Varying a minibinder against a Streptomyces primase/polymerase domain protein

A tyrosine stood out from one strand of the target, with both interface helices of a 65-residue minibinder and one of its loops gathered around the ring. The target was a DNA primase/polymerase bifunctional N-terminal domain-containing protein from Streptomyces, possibly just one domain of it. Nothing was measured experimentally: all structures and binding effects were predicted by computation.

Target sequence: MWIAPSWSRYATDGILIAMTSKKHPEWVPSAGHQLHLTGIHFDAIRLRGVRGEAVLHHLGTLTEGEPGPVVREIAGSRWTYFLIPPGSSKEYDWPPGARCFGPAARDQYVGIPAPDGNTYPLSWRCGAPQEGEFVDVELLYGLVMAQLAPDRLGEDRTT

Starting binder: MTALEFMISLPKYFTTQERPRGYIDFEYGVNEGEIPLPAADEELTDAEIERLMAEFAKSIAKFEQ

Predicted starting complex, target first:
Amino acid sequence: MWIAPSWSRYATDGILIAMTSKKHPEWVPSAGHQLHLTGIHFDAIRLRGVRGEAVLHHLGTLTEGEPGPVVREIAGSRWTYFLIPPGSSKEYDWPPGARCFGPAARDQYVGIPAPDGNTYPLSWRCGAPQEGEFVDVELLYGLVMAQLAPDRLGEDRTT
Amino acid sequence: MTALEFMISLPKYFTTQERPRGYIDFEYGVNEGEIPLPAADEELTDAEIERLMAEFAKSIAKFEQ
């Protein structure tokens, strides 16, 4: 019988947690941060901090608190980077204000922080990824379009 | 050493306690084309390595008073 006194469920969860307590992907450094060429292990979509936080909030709502790997620059330009599967950024036409880092004619690099320790000015907003974990690119694209496009005010676009 | 190997090896030369903002500014300079870098799979010459290390050192140093 499962439920209330279900010791097997707790044991299964404990065993599963121990078995799924995996190390992060090899491209996540063990300390500090490391530059990575985009288009190899991940692509990235970069937003300004305020708009990035808005997108992250909605993404978190849609994913029940599991939005995927997001890197925040907490000083300087305050960029937010959403990490998506390598090559997937090319599946969409991203609006101005959402910079796409993927396989491209000119190589682009993104800094990736360690899961913990002193990684200033970069940090993981929702925890460092497990192997194979990415932001859902279709959800991200929809939210980015809702946040950034159309540019409704007729203002000069500055891209 | 390829350009890619150079870029991913940079953190090994500095602790996280040294000017991490300069490290990010170096990234920006490469991405914007302000700091020339050959294609990721291209072997760097000794002169290119020396130049890139000097550019990296400048990026680190600009956060000193």

That tyrosine, Tyr109, met the binder's Met7, Glu27, Val30, Asn31 and Leu37. The binder's first helix lay beside target Gln34 and Leu37, while its second ran from target Tyr120 and Pro121 past Leu35 and Glu73 to Arg99. Each mutant was made from, and compared with, the parent, meaning the best design up to that point.

1. Mutating arginine 21 to tyrosine, in the second helix, gave a far poorer predicted binder. Arg21 had only grazed target Gly76, yet the mutant could not be placed reliably on the target. So faint a contact did not explain the loss.

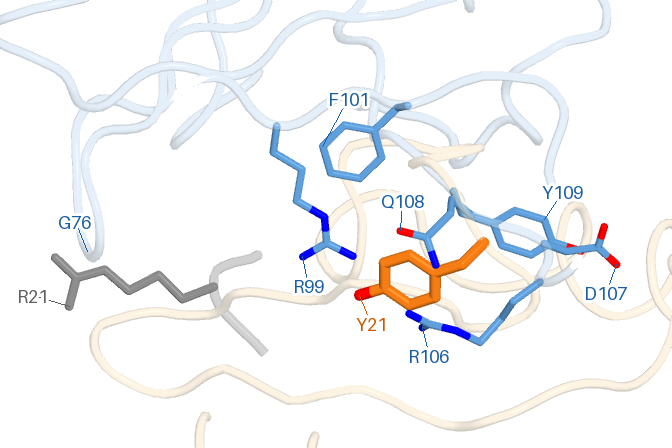
Arginine 21 to tyrosine on the parent's pose, with the old side chain gray, the new one orange, and target residues including Gly76 and Tyr109 blue. Throughout, dashed lines are the polar contacts of just the one model drawn; only those that persist from model to model count as bonds in the text.

2. Alanine 3 to tryptophan, isoleucine 8 to tyrosine and leucine 10 to tryptophan, all in the first helix, together made a much poorer predicted binder. Ile8 had rested against target Gln34 and hydrogen-bonded to it through its own backbone, while Ala3 and Leu10 had brushed target Tyr109 and Leu35, respectively. No dependable complex emerged. The large rings may have crowded the helix, but none could be blamed individually.

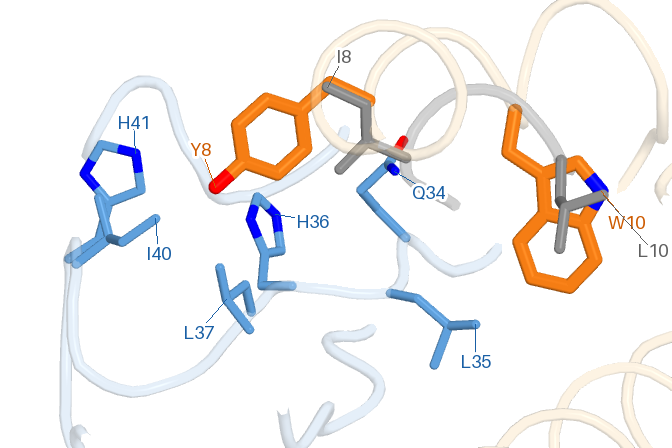
Isoleucine 8 to tyrosine and leucine 10 to tryptophan, with target Gln34, Leu35 and His36.

3. The mutant combining alanine 3 to leucine, isoleucine 24 to alanine and glycine 33 to asparagine was a far poorer predicted binder, with no convincing placement. Ile24, in the second helix, had leaned on target Glu73 and Pro121, and the loop residue Gly33 had skimmed target Arg106. Alanine may have left a gap, or the loop may have needed glycine's flexibility.

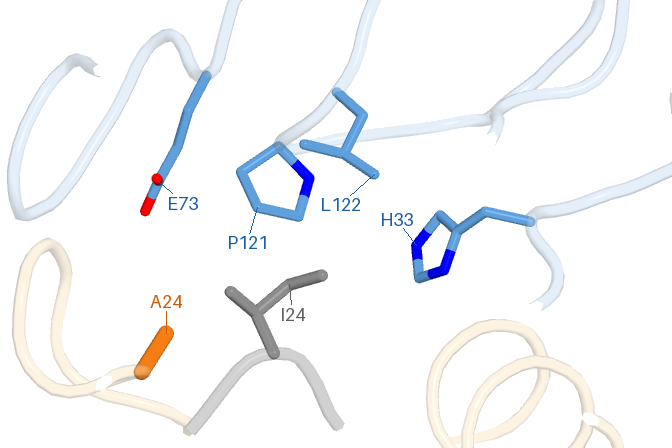
Isoleucine 24 to alanine on the parent's pose, near target Glu73, Pro121 and Leu122.

4. With threonine 16 to isoleucine, tyrosine 23 to alanine and glutamate 27 to lysine, the design became a much poorer predicted binder. Thr16, in a loop, had scarcely reached target Gly32. In the second helix, Tyr23 had covered target His33 and Leu35, and Glu27 had lain against target Leu35, Tyr109 and Val110. Lost packing or the charge reversal could have left the mutant without a clear binding mode.

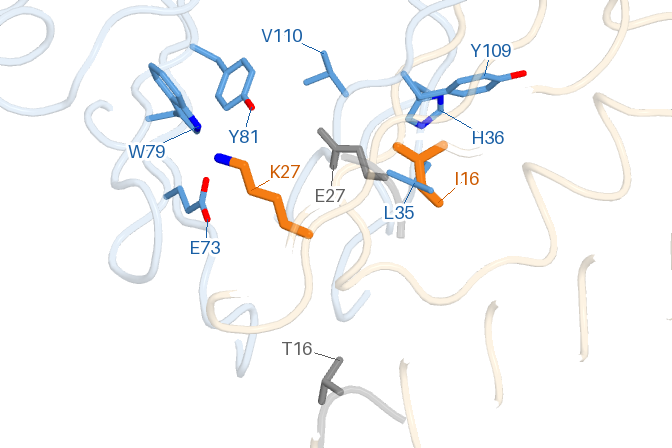
Glutamate 27 to lysine and threonine 16 to isoleucine on the parent's pose, with target Leu35, Tyr109 and Val110.

5. Changing asparagine 31 to histidine, late in the second helix, produced a far poorer predicted binder. Asn31 had nestled against target Gln108 and Tyr109, its side chain hydrogen-bonded to the Tyr109 backbone and its own backbone to target Arg106. The mutant's position was uncertain. Histidine can also form hydrogen bonds, but its ring probably could not match the amide's geometry.

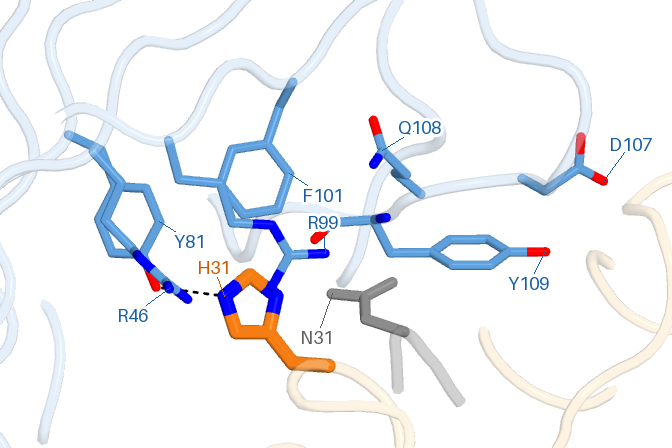
Asparagine 31 to histidine, beside target Asp107, Gln108 and Tyr109.

6. Tyrosine 28 to leucine, glutamate 32 to glutamine and alanine 40 to asparagine yielded a much poorer predicted binder. From the second helix, Tyr28 had hydrogen-bonded to target Glu73 and touched Trp79, and Glu32 had formed a salt bridge with target Arg99. The loop backbone at Ala40 had bonded to target Asp107. No trustworthy pose remained, perhaps because a hydrogen-bond donor and a charge were removed together.

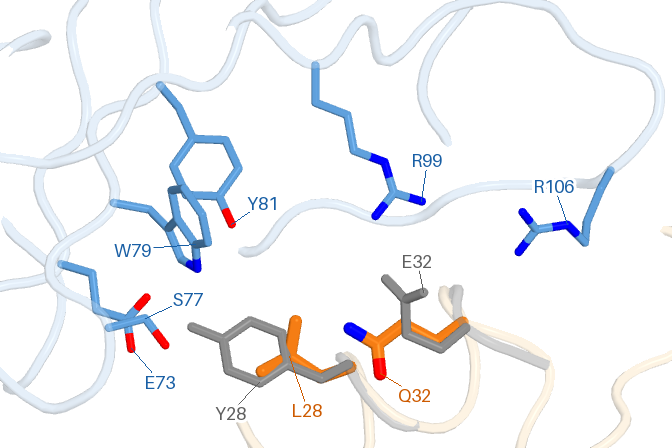
Tyrosine 28 to leucine and glutamate 32 to glutamine on the parent's pose, with target Glu73, Trp79 and Arg99.

7. Mutating asparagine 31 to valine left a far poorer predicted binder that could not be positioned with confidence. Valine's side chain cannot hydrogen-bond to the backbone of target Tyr109, and its branching suits helices poorly. Its small size suggested that avoiding bulk was not enough here.

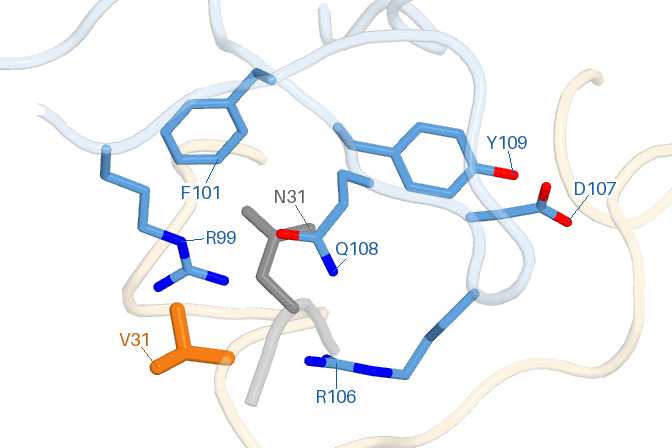
Asparagine 31 to valine on the parent's pose, near target Arg106, Gln108 and Tyr109.

8. Methionine 7 to leucine, threonine 16 to histidine and arginine 21 to leucine added up to a poorer predicted binder, again without a reliable pose. Of the original residues, only Met7 in the first helix had made substantial contact, against target Tyr109. Branched leucine may have fitted that ring less well, although its effect was not isolated.

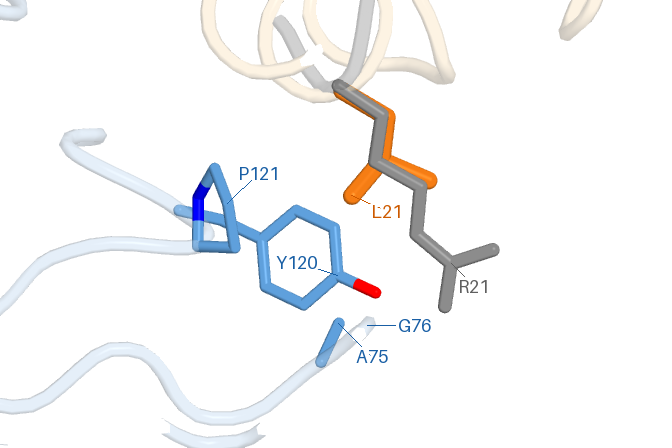
Arginine 21 to leucine, with target Ala75, Gly76, Tyr120 and Pro121.

9. The asparagine 31 to aspartate mutant was a much poorer predicted binder and had no well-defined pose. Aspartate keeps asparagine's shape but trades its hydrogen-bond donor for a negative charge. Taken with histidine and valine, this implied that the target backbone at Tyr109 needed a compact, neutral amide as its partner.

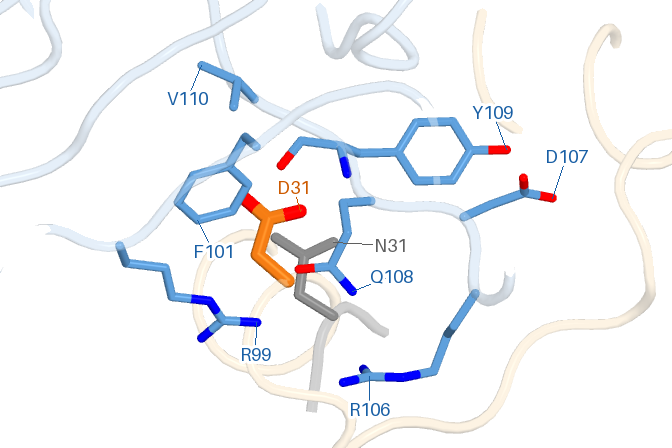
Asparagine 31 to aspartate on the parent's pose, near target Asp107, Gln108 and Tyr109.

10. Changing tyrosine 23 to valine gave a better predicted binder, which became the parent. Val23 kept the contacts with target His33 and Leu35, and binder Arg21 now settled against target Tyr120 and Pro121. The smaller hydrophobic side chain may have let the second helix sit closer.

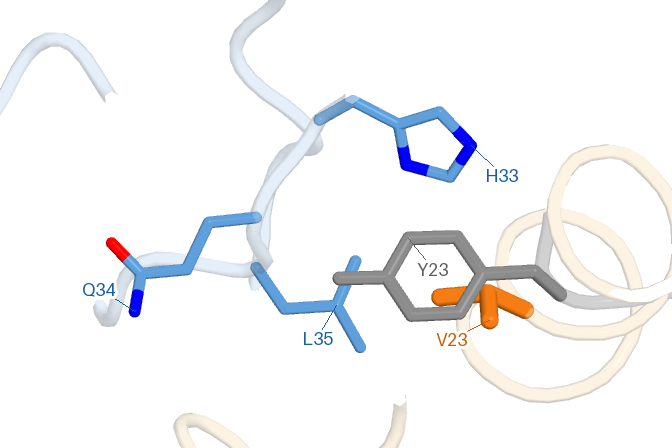
Tyrosine 23 to valine, beside target His33, Gln34 and Leu35.

11. Glutamine 17 to proline, at the start of the second helix, resulted in a far poorer predicted binder. Neither residue touched the target consistently, but the interface shifted. Binder Ile8 lost its backbone hydrogen bond to target Gln34, and binder Arg21 and Glu27 left target Pro121 and Tyr109, respectively. New contacts with target Leu35 and His36 evidently did not compensate. Proline's rigid backbone may have altered how the helices lay together.

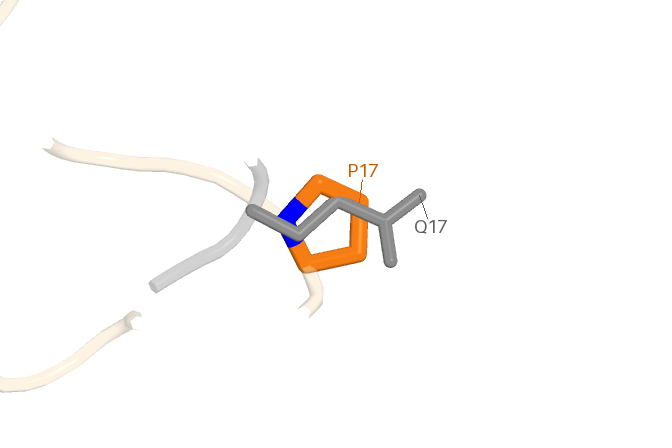
Glutamine 17 to proline, with no target residue near enough to draw.

12. With tyrosine 28 to histidine, the mutant was about as good a predicted binder as the parent, and it was not carried forward. His28 retained the hydrogen bond to target Glu73 but lost the contact with Trp79. The polar bond therefore seemed to matter more than the larger ring.

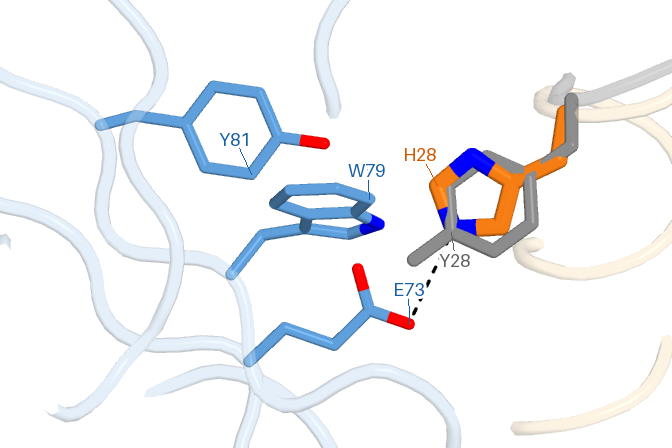
Tyrosine 28 to histidine, with target Glu73, Trp79 and Tyr81.

13. Mutating glutamate 27 to methionine made a better predicted binder and a new parent, still carrying Val23. Met27 lay against the same target residues, Leu35, Tyr109 and Val110, but gave up the hydrogen bond that Glu27 had made to the backbone of target Gly111. In these hydrophobic surroundings, that bond probably had not repaid the cost of stripping water from a charge.

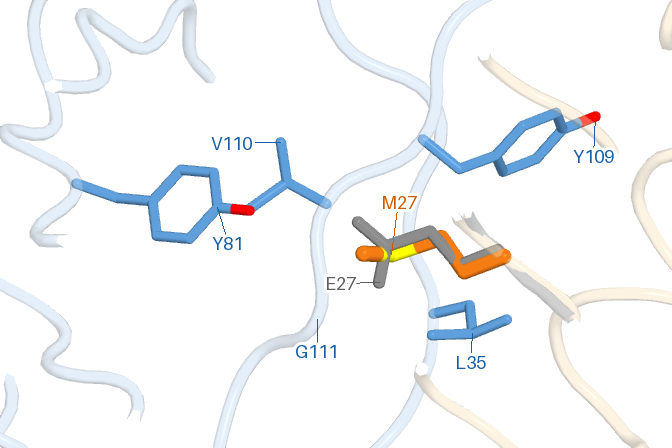
Glutamate 27 to methionine, among target Leu35, Tyr109, Val110 and Gly111.

14. Leucine 4 to phenylalanine, in the first helix, led to a poorer predicted binder. In this parent, Leu4 had only lightly touched target Leu37 and Tyr109. Phe4 pressed more firmly on Leu37, but binder Ile8 lost its packing against target Gln34. The ring may have gained its contact by nudging the helix aside.

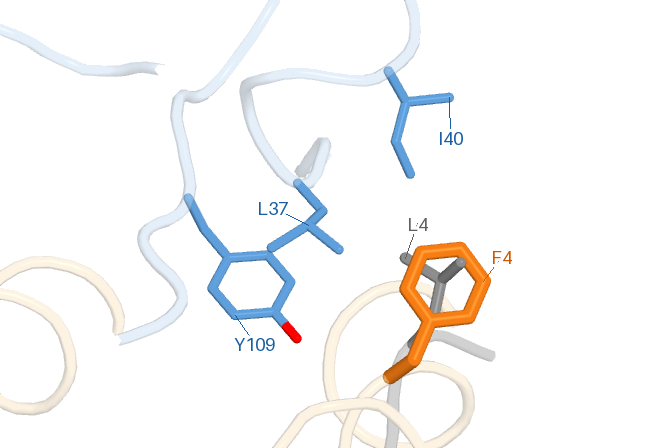
Leucine 4 to phenylalanine, near target Leu37, Ile40 and Tyr109.

15. Combining isoleucine 8 to valine, proline 20 to histidine and arginine 21 to tryptophan gave a poorer predicted binder. His20 and Trp21 each hydrogen-bonded to target Tyr120, the former to its backbone, and added contacts with target His33 and Gly76, respectively. Val8 still touched target Gln34 but lost the backbone hydrogen bond. That loss, or strain from the bulkier second helix, may have outweighed the gains.

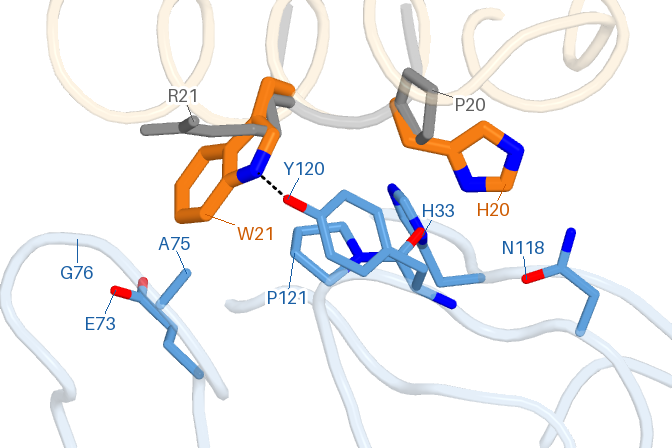
Arginine 21 to tryptophan and proline 20 to histidine, with target His33, Gly76 and Tyr120.

16. Isoleucine 8 to glutamine, phenylalanine 14 to asparagine and proline 20 to alanine produced a better predicted binder, and all three were kept. Gln8 preserved the contacts with target Gln34 and added hydrogen bonds to His36 and the Leu35 backbone. In the loop, Asn14 bonded to target His33, whereas Phe14 had had no lasting partner. Ala20 largely withdrew from target Tyr120 as binder Gln17 moved against it. Binder Ile24 reached target His33, and Arg21 lost target Pro121. The new polar bonds plausibly helped, but no single mutation could be credited.

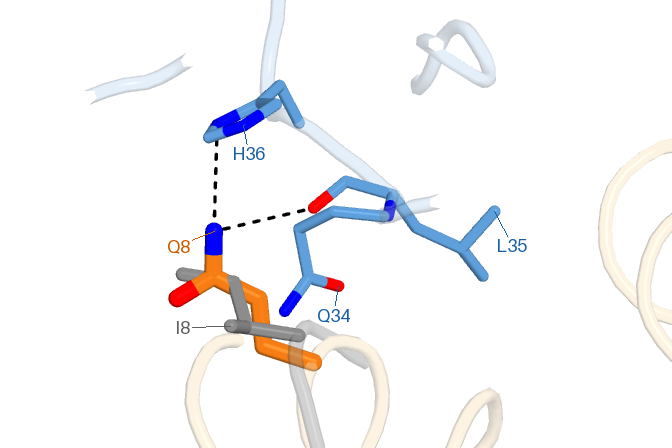
Isoleucine 8 to glutamine, beside target Gln34, Leu35 and His36.

This last mutant, carrying Gln8, Asn14, Ala20, Val23 and Met27, was the best overall and a far better predicted binder than the starting design.

Final binder: MTALEFMQSLPKYNTTQERARGVIDFMYGVNEGEIPLPAADEELTDAEIERLMAEFAKSIAKFEQ

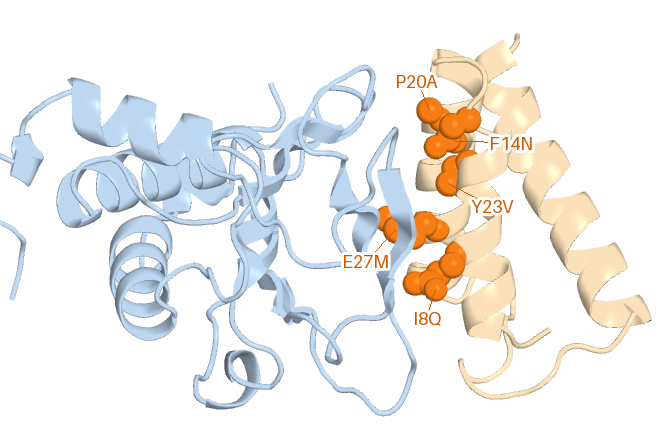
The final complex, with the target pale blue, the binder pale orange, and side chains that differ from the start as orange spheres.

The predictions favored an interface carried by the binder's second helix. They preferred asparagine at position 31 against the target backbone, hydrophobic methionine at 27 among target Leu35, Tyr109 and Val110, and compact valine at 23. Position 28 accepted tyrosine or histidine, both able to hydrogen-bond to target Glu73. Combined mutants gave weaker support for hydrophobic Met7 and Ile24, acidic Glu32 opposite target Arg99, and amides at 8 and 14 facing the target strand from His33 to His36. The predictions disfavored every replacement tried for Asn31, proline at 17, tyrosine at 21 and added aromatic bulk in the first helix, even where a larger side chain made closer contact.